The target was the serine/threonine-protein kinase RsbW from Sagittula.

Target sequence: MKAQCLDGDRLSIRTSLRSTPDAVSETLREVRVRLNDMPPLDCLDSTWEVIVAEVLNNIVEHAYDDSHTGEIDLTLLFGPTTMNAEFIDYGRAMPNGTLPCPRDADLDVPRADLPEGGFGWMLIHTLASHVEYRHDGGSNRLALELRLDTKS

Starting minibinder sequence: SRLLREAVRRLREVAARNPGRRKVRHRSAFEIRLLLRHHGEPKLFAPIYPVVQRYIAYVEALERQQ

Here is the predicted structure of the unmutated complex.
Amino acid sequence: MKAQCLDGDRLSIRTSLRSTPDAVSETLREVRVRLNDMPPLDCLDSTWEVIVAEVLNNIVEHAYDDSHTGEIDLTLLFGPTTMNAEFIDYGRAMPNGTLPCPRDADLDVPRADLPEGGFGWMLIHTLASHVEYRHDGGSNRLALELRLDTKS
Amino acid sequence: SRLLREAVRRLREVAARNPGRRKVRHRSAFEIRLLLRHHGEPKLFAPIYPVVQRYIAYVEALERQQ
Repeated sequence: MKAQCLDGDRLSIRTSLRSTPDAVSETLREVRVRLNDMPPLDCLDSTWEVIVAEVLNNIVEHAYDDSHTGEIDLTLLFGPTTMNAEFIDYGRAMPNGTLPCPRDADLDVPRADLPEGGFGWMLIHTLASHVEYRHDGGSNRLALELRLDTKS
Repeated sequence: SRLLREAVRRLREVAARNPGRRKVRHRSAFEIRLLLRHHGEPKLFAPIYPVVQRYIAYVEALERQQ
């Protein structure tokens, strides 16, 4: 994990992780440690962790199937008021090259047409101020912006 | 915390009913860990709880199609 402190109140994190649940948990722990060592970022609520965890686990569950794993390239930029995150994976694209809309998911369909994974998208869209997705050339890129808040 | 305990219980039941579905076991375990780690932050519980309910409804739809 490559972490850089900028101007005393910003943190840039760049890392790659295997698309496994254990790697997700370890990566989140390492980011928490770095934030806790860097006032004022040590006062953040856990919203960043919830949204980053949901995106990473959607990739684990859907971009790489049970028979193989891949890498996820993660960039987190913690600024004074916002976090920007970028997730790059090399697995399956989202259907139709677009993010799911959780409100439009229909469960009264045949089993073959039921959605596979992606259940955190309602949470991601609720928490993020901005979300973008693009698939091209064998890679998926998801970028989001989150407004930061402090612990109550 | 009553709603937290209910959500965790329901997720455990979903996993127990679907022992042969690895993605169901993984996702249920993930949601339990997420809830337990962040239970002290009420503003996060409100948006998470509907996601858990939606996920459970999805698994129940899978169960009906067997």

All structures and binding outcomes described here were computed from models of the binder with its target, and none was measured.

The first variant carried histidine in place of Phe30, in the binder's second helix. Predicted affinity was much lower. The phenyl ring had rested against the target's helical residues Ala53, Glu54 and Asn57, whereas the variant could not be placed reliably on the target. In this sequence, a smaller, more polar ring may have given up too much packing. The starting design remained the parent sequence.

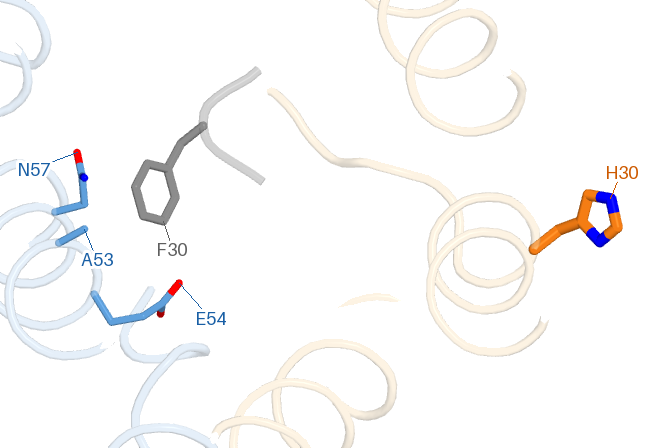
Histidine in place of Phe30, overlaid on the earlier pose near target Ala53, Glu54 and Asn57, with the old side chain gray, the new one orange and target residues blue. Dashes in these pictures mark polar contacts in a single prediction; the text counts only contacts that most of the models share.

With isoleucine in place of Leu62, in the third helix, the modelled interface deteriorated. Leucine had packed against Leu114 in a target loop, but isoleucine only grazed it. The two are equally large, but isoleucine branches nearer the backbone, which probably shortened its reach. The swap was dropped.

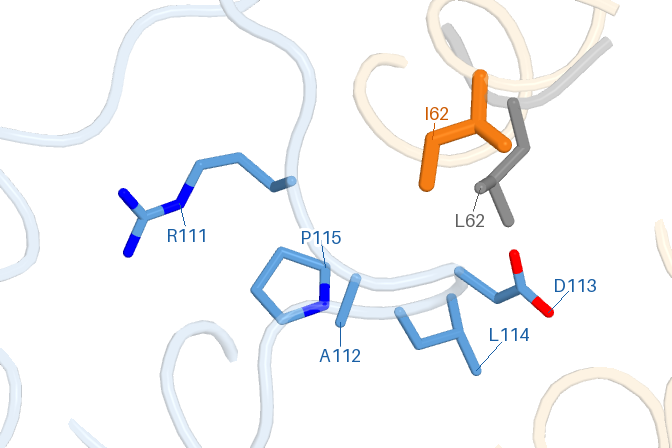
Isoleucine in place of Leu62, beside target residues Arg111 to Pro115.

Tyrosine in place of Arg54, also in the third helix, had a strongly negative predicted effect. The arginine had hydrogen-bonded to the backbone of target Ala105 and lain against target Leu107. No dependable binding position emerged for the variant, perhaps because a rigid ring could not follow the path of a long, flexible side chain. The parent sequence was kept.

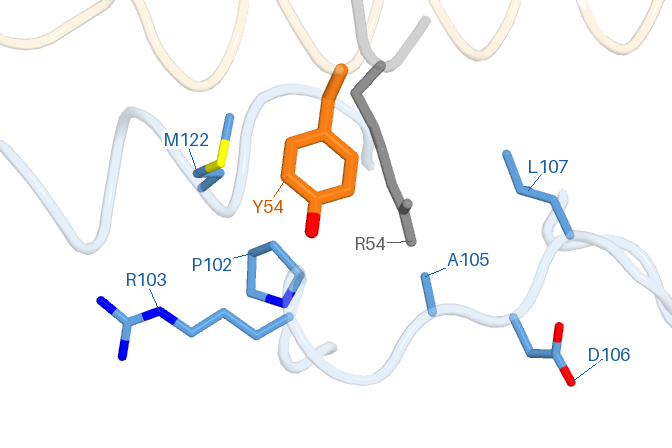
Tyrosine in place of Arg54, overlaid on the earlier pose near target Ala105, Asp106 and Leu107.

The next variant combined leucine in place of Phe30 with arginine in place of Leu44, near the start of the third helix. Predicted affinity fell sharply, and the pair was discarded. Phe30 had covered target Ala53, Glu54 and Asn57, while Leu44 had sat against target Ser46, Thr47 and Val50. Losing the ring or bringing a charge to the valine could each have been costly, and the uncertain model did not separate them.

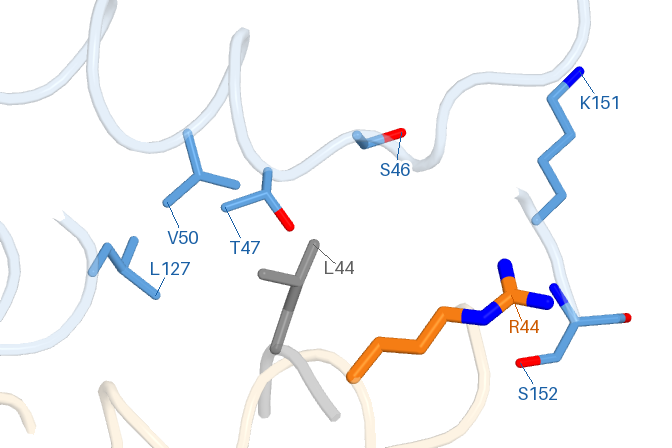
Arginine in place of Leu44, overlaid on the earlier pose near target Ser46, Thr47 and Val50.

Tyrosine in place of Glu41, in the loop between the second and third helices, made the modelled interface deteriorate severely. Although the glutamate lay near the like charge of target Asp45, it hydrogen-bonded to both the backbone and side chain of target Ser46. The variant found no settled position, suggesting that those bonds outweighed any repulsion. Glu41 stayed.

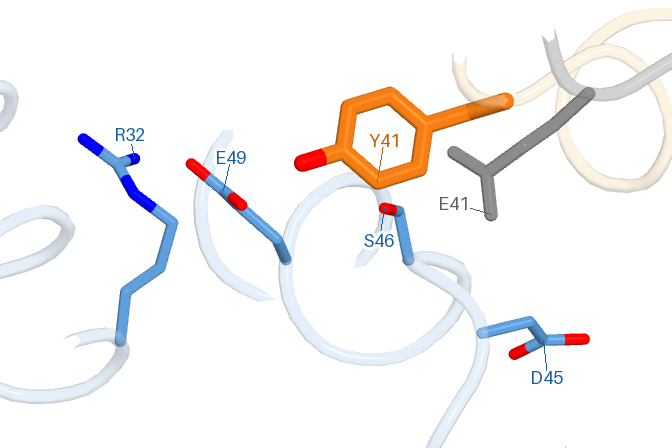
Tyrosine in place of Glu41, overlaid on the earlier pose near target Asp45, Ser46 and Glu49.

Lysine in place of Arg37, in the second helix, came together with glutamate in place of Gln65, at the end of the third. The predicted effect was strongly negative. Arg37 had been near the like charge of target Arg32, and Gln65 had hydrogen-bonded to the backbone of target Val109 while touching Pro110 and Arg111. Glutamate lacks glutamine's hydrogen-bond donor, but with no reliable complex, neither swap could be singled out. Neither was retained.

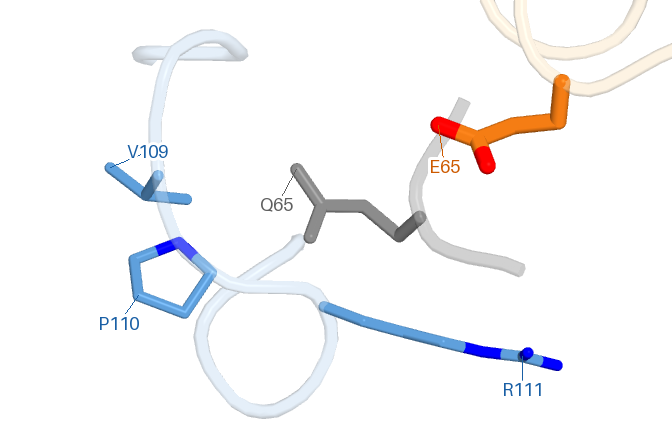
Glutamate in place of Gln65, overlaid on the earlier pose near target Val109, Pro110 and Arg111.

For lysine in place of Arg21, in the loop before the second helix, predicted affinity was far lower. The arginine had merely been close to the like charge of target Arg111. Lysine preserved that charge, yet the variant's placement became uncertain, a result the contacts did not explain. The parent sequence was unchanged.

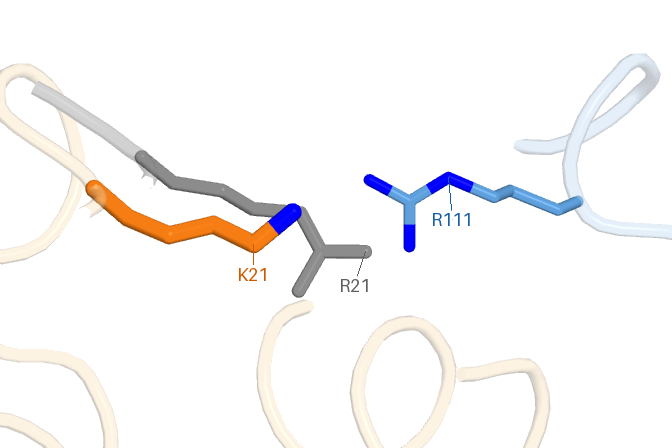
Lysine in place of Arg21, with target Arg111.

Another variant paired glutamine in place of Leu34, in the second helix, with tryptophan in place of Ile48, in the third. The modelled interface deteriorated greatly, and both were dropped. Leu34 had contacted target Val50 and Glu54, and Ile48 had contacted target Val50 and Leu123. The variant lacked a convincing fit, possibly because this largely nonpolar patch resisted the polar amide, the bulky indole or both.

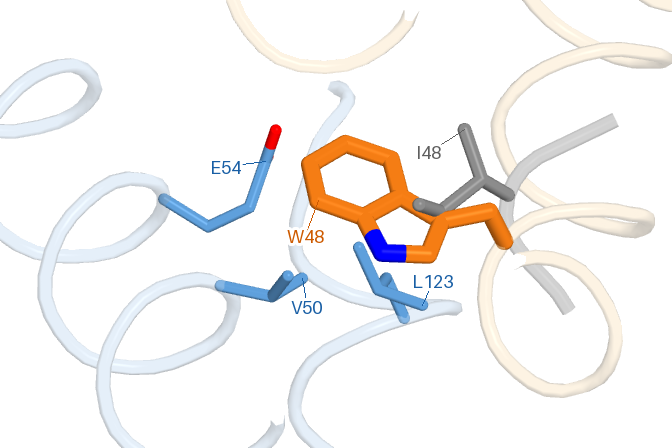
Tryptophan in place of Ile48, overlaid on the earlier pose near target Val50, Glu54 and Leu123.

Methionine in place of Arg37 had a large negative predicted effect. It removed the positive charge near target Arg32, which might have seemed helpful, but no trustworthy complex resulted. The arginine's known contacts did not account for this, and it was kept.

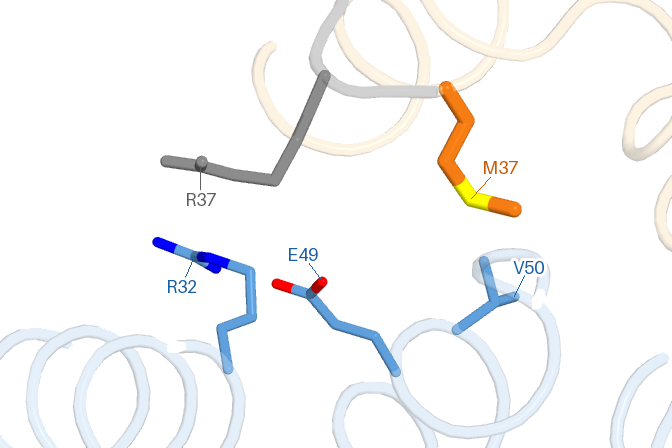
Methionine in place of Arg37, overlaid on the earlier pose near target Arg32, Glu49 and Val50.

With tyrosine in place of His26, in the second helix, predicted affinity dropped steeply. Histidine had rested on target Pro21, whereas tyrosine hydrogen-bonded to target Asn57 and leaned against target Glu61. Farther along, binder His38 lost its packing with target Glu49. The larger ring may have unsettled the helix by more than its new bond repaid, and the swap was rejected.

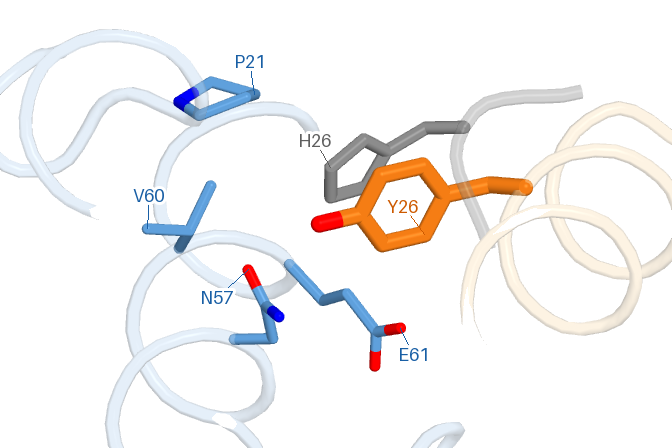
Tyrosine in place of His26, with target Pro21, Asn57, Val60 and Glu61.

Serine in place of Ala61, in the third helix, had a negative predicted effect. Alanine's methyl group had touched target Leu114, while serine only brushed target Ala112. Binder Arg54 gained a hydrogen bond to the backbone of target Asp106, and binder Tyr58 gained contact with target Glu116, but these apparently did not offset the lost nonpolar contact. Alanine was retained.

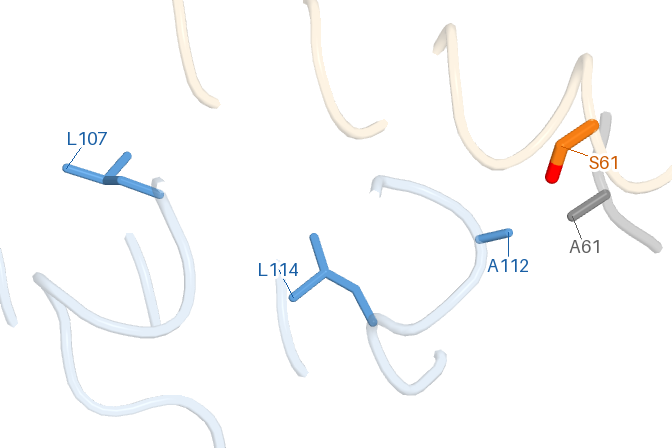
Serine in place of Ala61, with target Leu107, Ala112 and Leu114.

Two third-helix swaps were then combined, leucine in place of Pro47 and lysine in place of Arg54. Predicted affinity was higher. Proline had touched target Leu123, and leucine instead reached target Leu127. Lysine gave up arginine's contacts with target Ala105 and Leu107 and lay against target Phe119 and Met122. Meanwhile, binder His26 left target Pro21 and gained a hydrogen bond to target Glu61.

Leucine suits a helix better than proline, and lysine's hydrocarbon stem can cover nonpolar surface, so either swap could have helped. Both entered the new parent sequence.

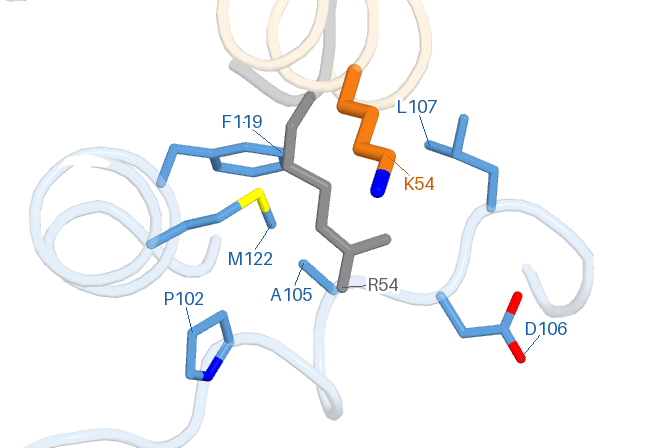
Lysine in place of Arg54, with target Ala105, Leu107, Phe119 and Met122.

Histidine in place of Phe30 was tried again, now in this parent sequence, and the modelled interface improved. Phenylalanine had spread over target Ala53, Glu54 and Asn57, while histidine concentrated on Glu54, both touching it and hydrogen-bonding to it. Binder Lys43 formed a salt bridge with target Asp149. However, binder His26 lost its packing with target Glu61, and binder Arg27 lost its bonds to target Asn58 and Glu61.

A polar ring suits an acidic neighbour, but the same swap had fared very poorly before. Its value therefore seemed to depend on the swaps at binder positions 47 and 54. His30 was carried forward.

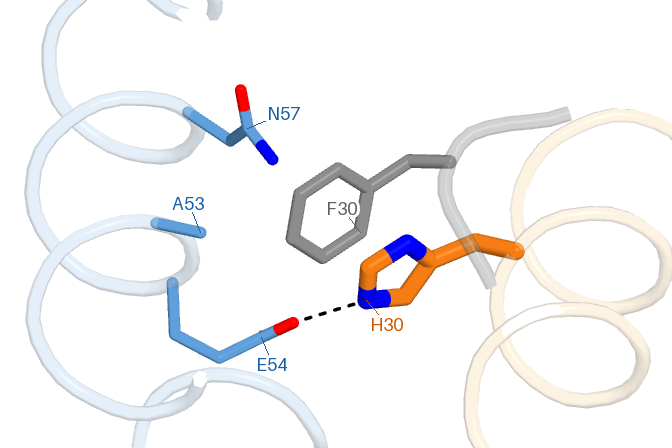
Histidine in place of Phe30, with target Ala53, Glu54 and Asn57.

Glutamine in place of Ala57, in the third helix, left predicted affinity essentially unchanged. Neither side chain made a lasting contact with the target, which probably explained the indifference. The parent sequence kept its alanine.

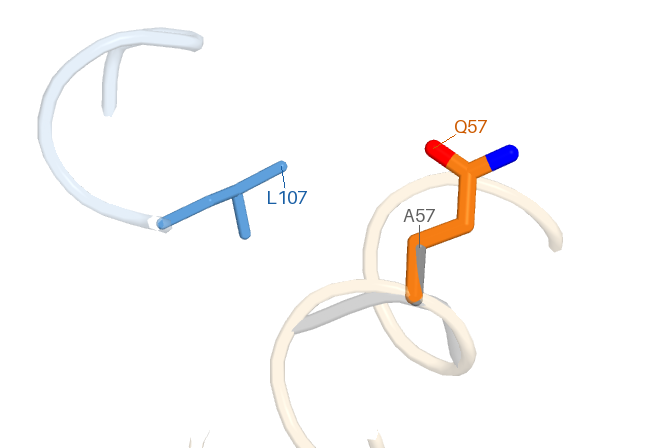
Glutamine in place of Ala57 near target Leu107, with the earlier binder overlaid on the new pose.

The following variant had asparagine in place of both Arg27 and His38, in the second helix. The predicted effect was heavily negative. Arg27 had formed a salt bridge with target Glu54, whereas the short, neutral asparagine made no persistent contact. At binder position 38, packing against target Val50 gave way to a hydrogen bond with target Ser46. Either loss could have mattered, and neither swap was kept.

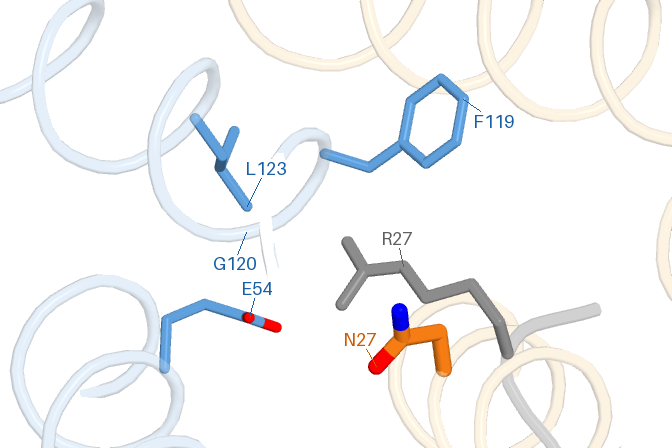
Asparagine in place of Arg27, with target Glu54, Phe119, Gly120 and Leu123.

Phenylalanine in place of His30, together with tyrosine in place of Leu34, gave much lower predicted affinity. Phenylalanine recovered its contacts with target Ala53 and Asn57 but could not hydrogen-bond to target Glu54. Tyrosine touched target Ala53 instead of leucine's partner, Val50. Binder His38 gained contact with target Ser46, and binder Glu31 came near the like charge of target Glu54.

The return to phenylalanine undid an earlier gain, but tyrosine's share of the loss could not be isolated. The parent sequence stood.

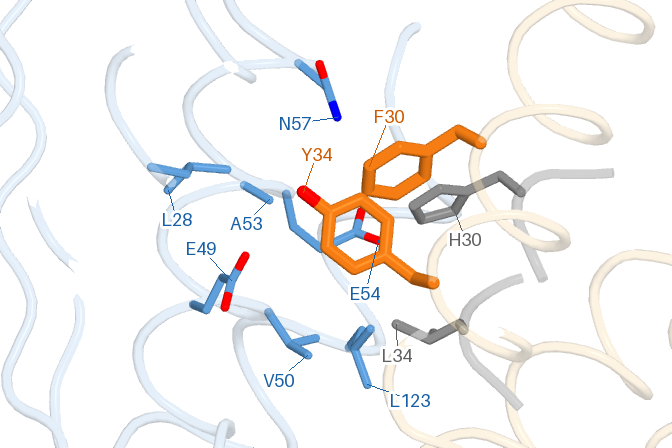
Tyrosine in place of Leu34 and phenylalanine in place of His30, with target Val50, Ala53, Glu54 and Asn57.

With lysine in place of His38, the modelled interface deteriorated sharply. Histidine had lain against target Val50, and the variant had no well-defined position on the target. A compact ring probably covered the valine better than a flexible, charged chain could. His38 remained.

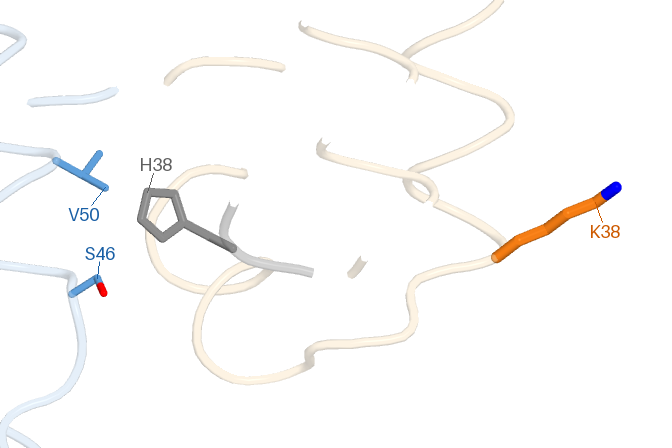
Lysine in place of His38, overlaid on the earlier pose near target Ser46 and Val50.

Isoleucine in place of Arg27 lowered predicted affinity greatly. It removed the charge that had paired with target Glu54, and the complex could no longer be modelled with confidence. Like the earlier asparagine variant, this pointed to a need for a long, positive side chain here. The swap was discarded.

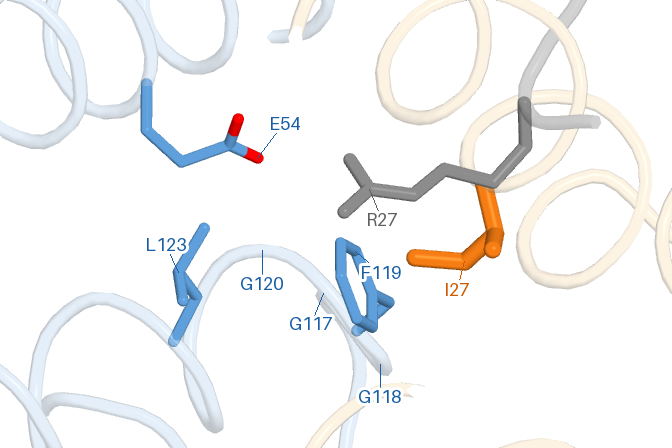
Isoleucine in place of Arg27, with target Glu54, Gly118, Phe119 and Leu123.

Glutamate in place of Val51, in the third helix, had a positive predicted effect. Valine had contacted target Met122 and Leu123, while glutamate kept only Met122, and the binder shifted on the target. Binder Arg21 now hydrogen-bonded to the backbone of target Ala112 and lay against Asp113, which also bonded to the backbone of binder Arg22. Binder Lys43 lost its salt bridge with target Asp149, and binder Leu47 left target Leu127.

A charge is an unlikely partner for nonpolar residues, so the gain probably came from the repositioning and the new loop contacts. The swap was kept.

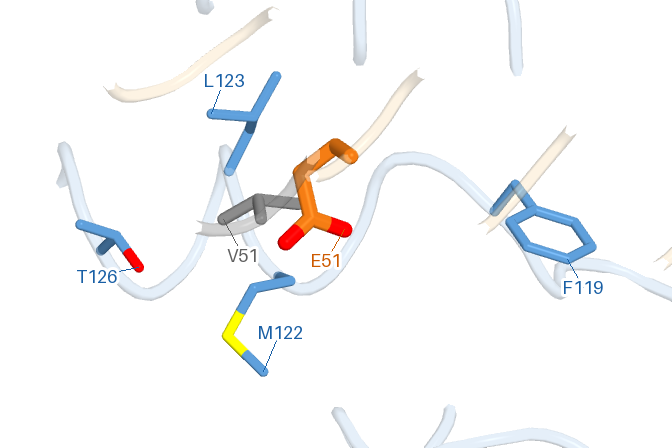
Glutamate in place of Val51, with target Phe119, Met122, Leu123 and Thr126.

That variant was the best design overall, differing from the start by His30, Leu47, Glu51 and Lys54. Its interface was modelled with confidence, and its predicted affinity was far higher than that of the starting design.

Final sequence: SRLLREAVRRLREVAARNPGRRKVRHRSAHEIRLLLRHHGEPKLFALIYPEVQKYIAYVEALERQQ

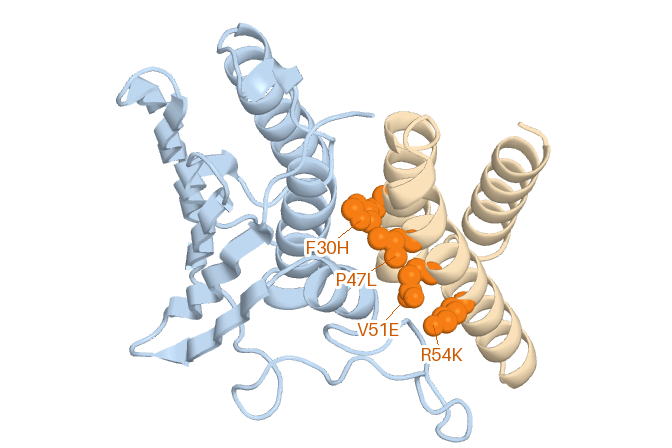
The whole final complex, with the target pale blue, the binder pale orange and the side chains that differ from the start as orange spheres.

Along the target's helical face, the predictions favored a long, positive side chain at binder position 27, where arginine finally paired with target Glu54 and Glu61. They favored histidine at binder position 30 as a hydrogen-bond partner for target Glu54, though only once Leu47 and Lys54 were present. Around target Ser46 and Val50, they favored the binder's Glu41 for hydrogen bonding and His38 for compact packing. The nonpolar Leu34 and Leu44 also lined this face, but were only tested in paired swaps.

At the target loop running from Ala105 to Phe119, the predictions favored a small nonpolar residue at binder position 61 and leucine's reach at 62. Binder Tyr55 and Tyr58 supplied aromatic packing, and binder residues 21 to 24 added hydrogen bonds to target Ala112 and Asp113. Glu51 seemed to help by repositioning the binder, after which Leu47 and Lys54 no longer made steady target contacts.

The predictions disfavored tyrosine at binder positions 26, 41 and 54, lysine at 38 and a neutral residue at 27. They also argued against replacing binder Arg21 or Arg37 merely because a like charge lay nearby, since in the final model Arg21 gripped the target loop and Arg37 formed a salt bridge with target Glu49.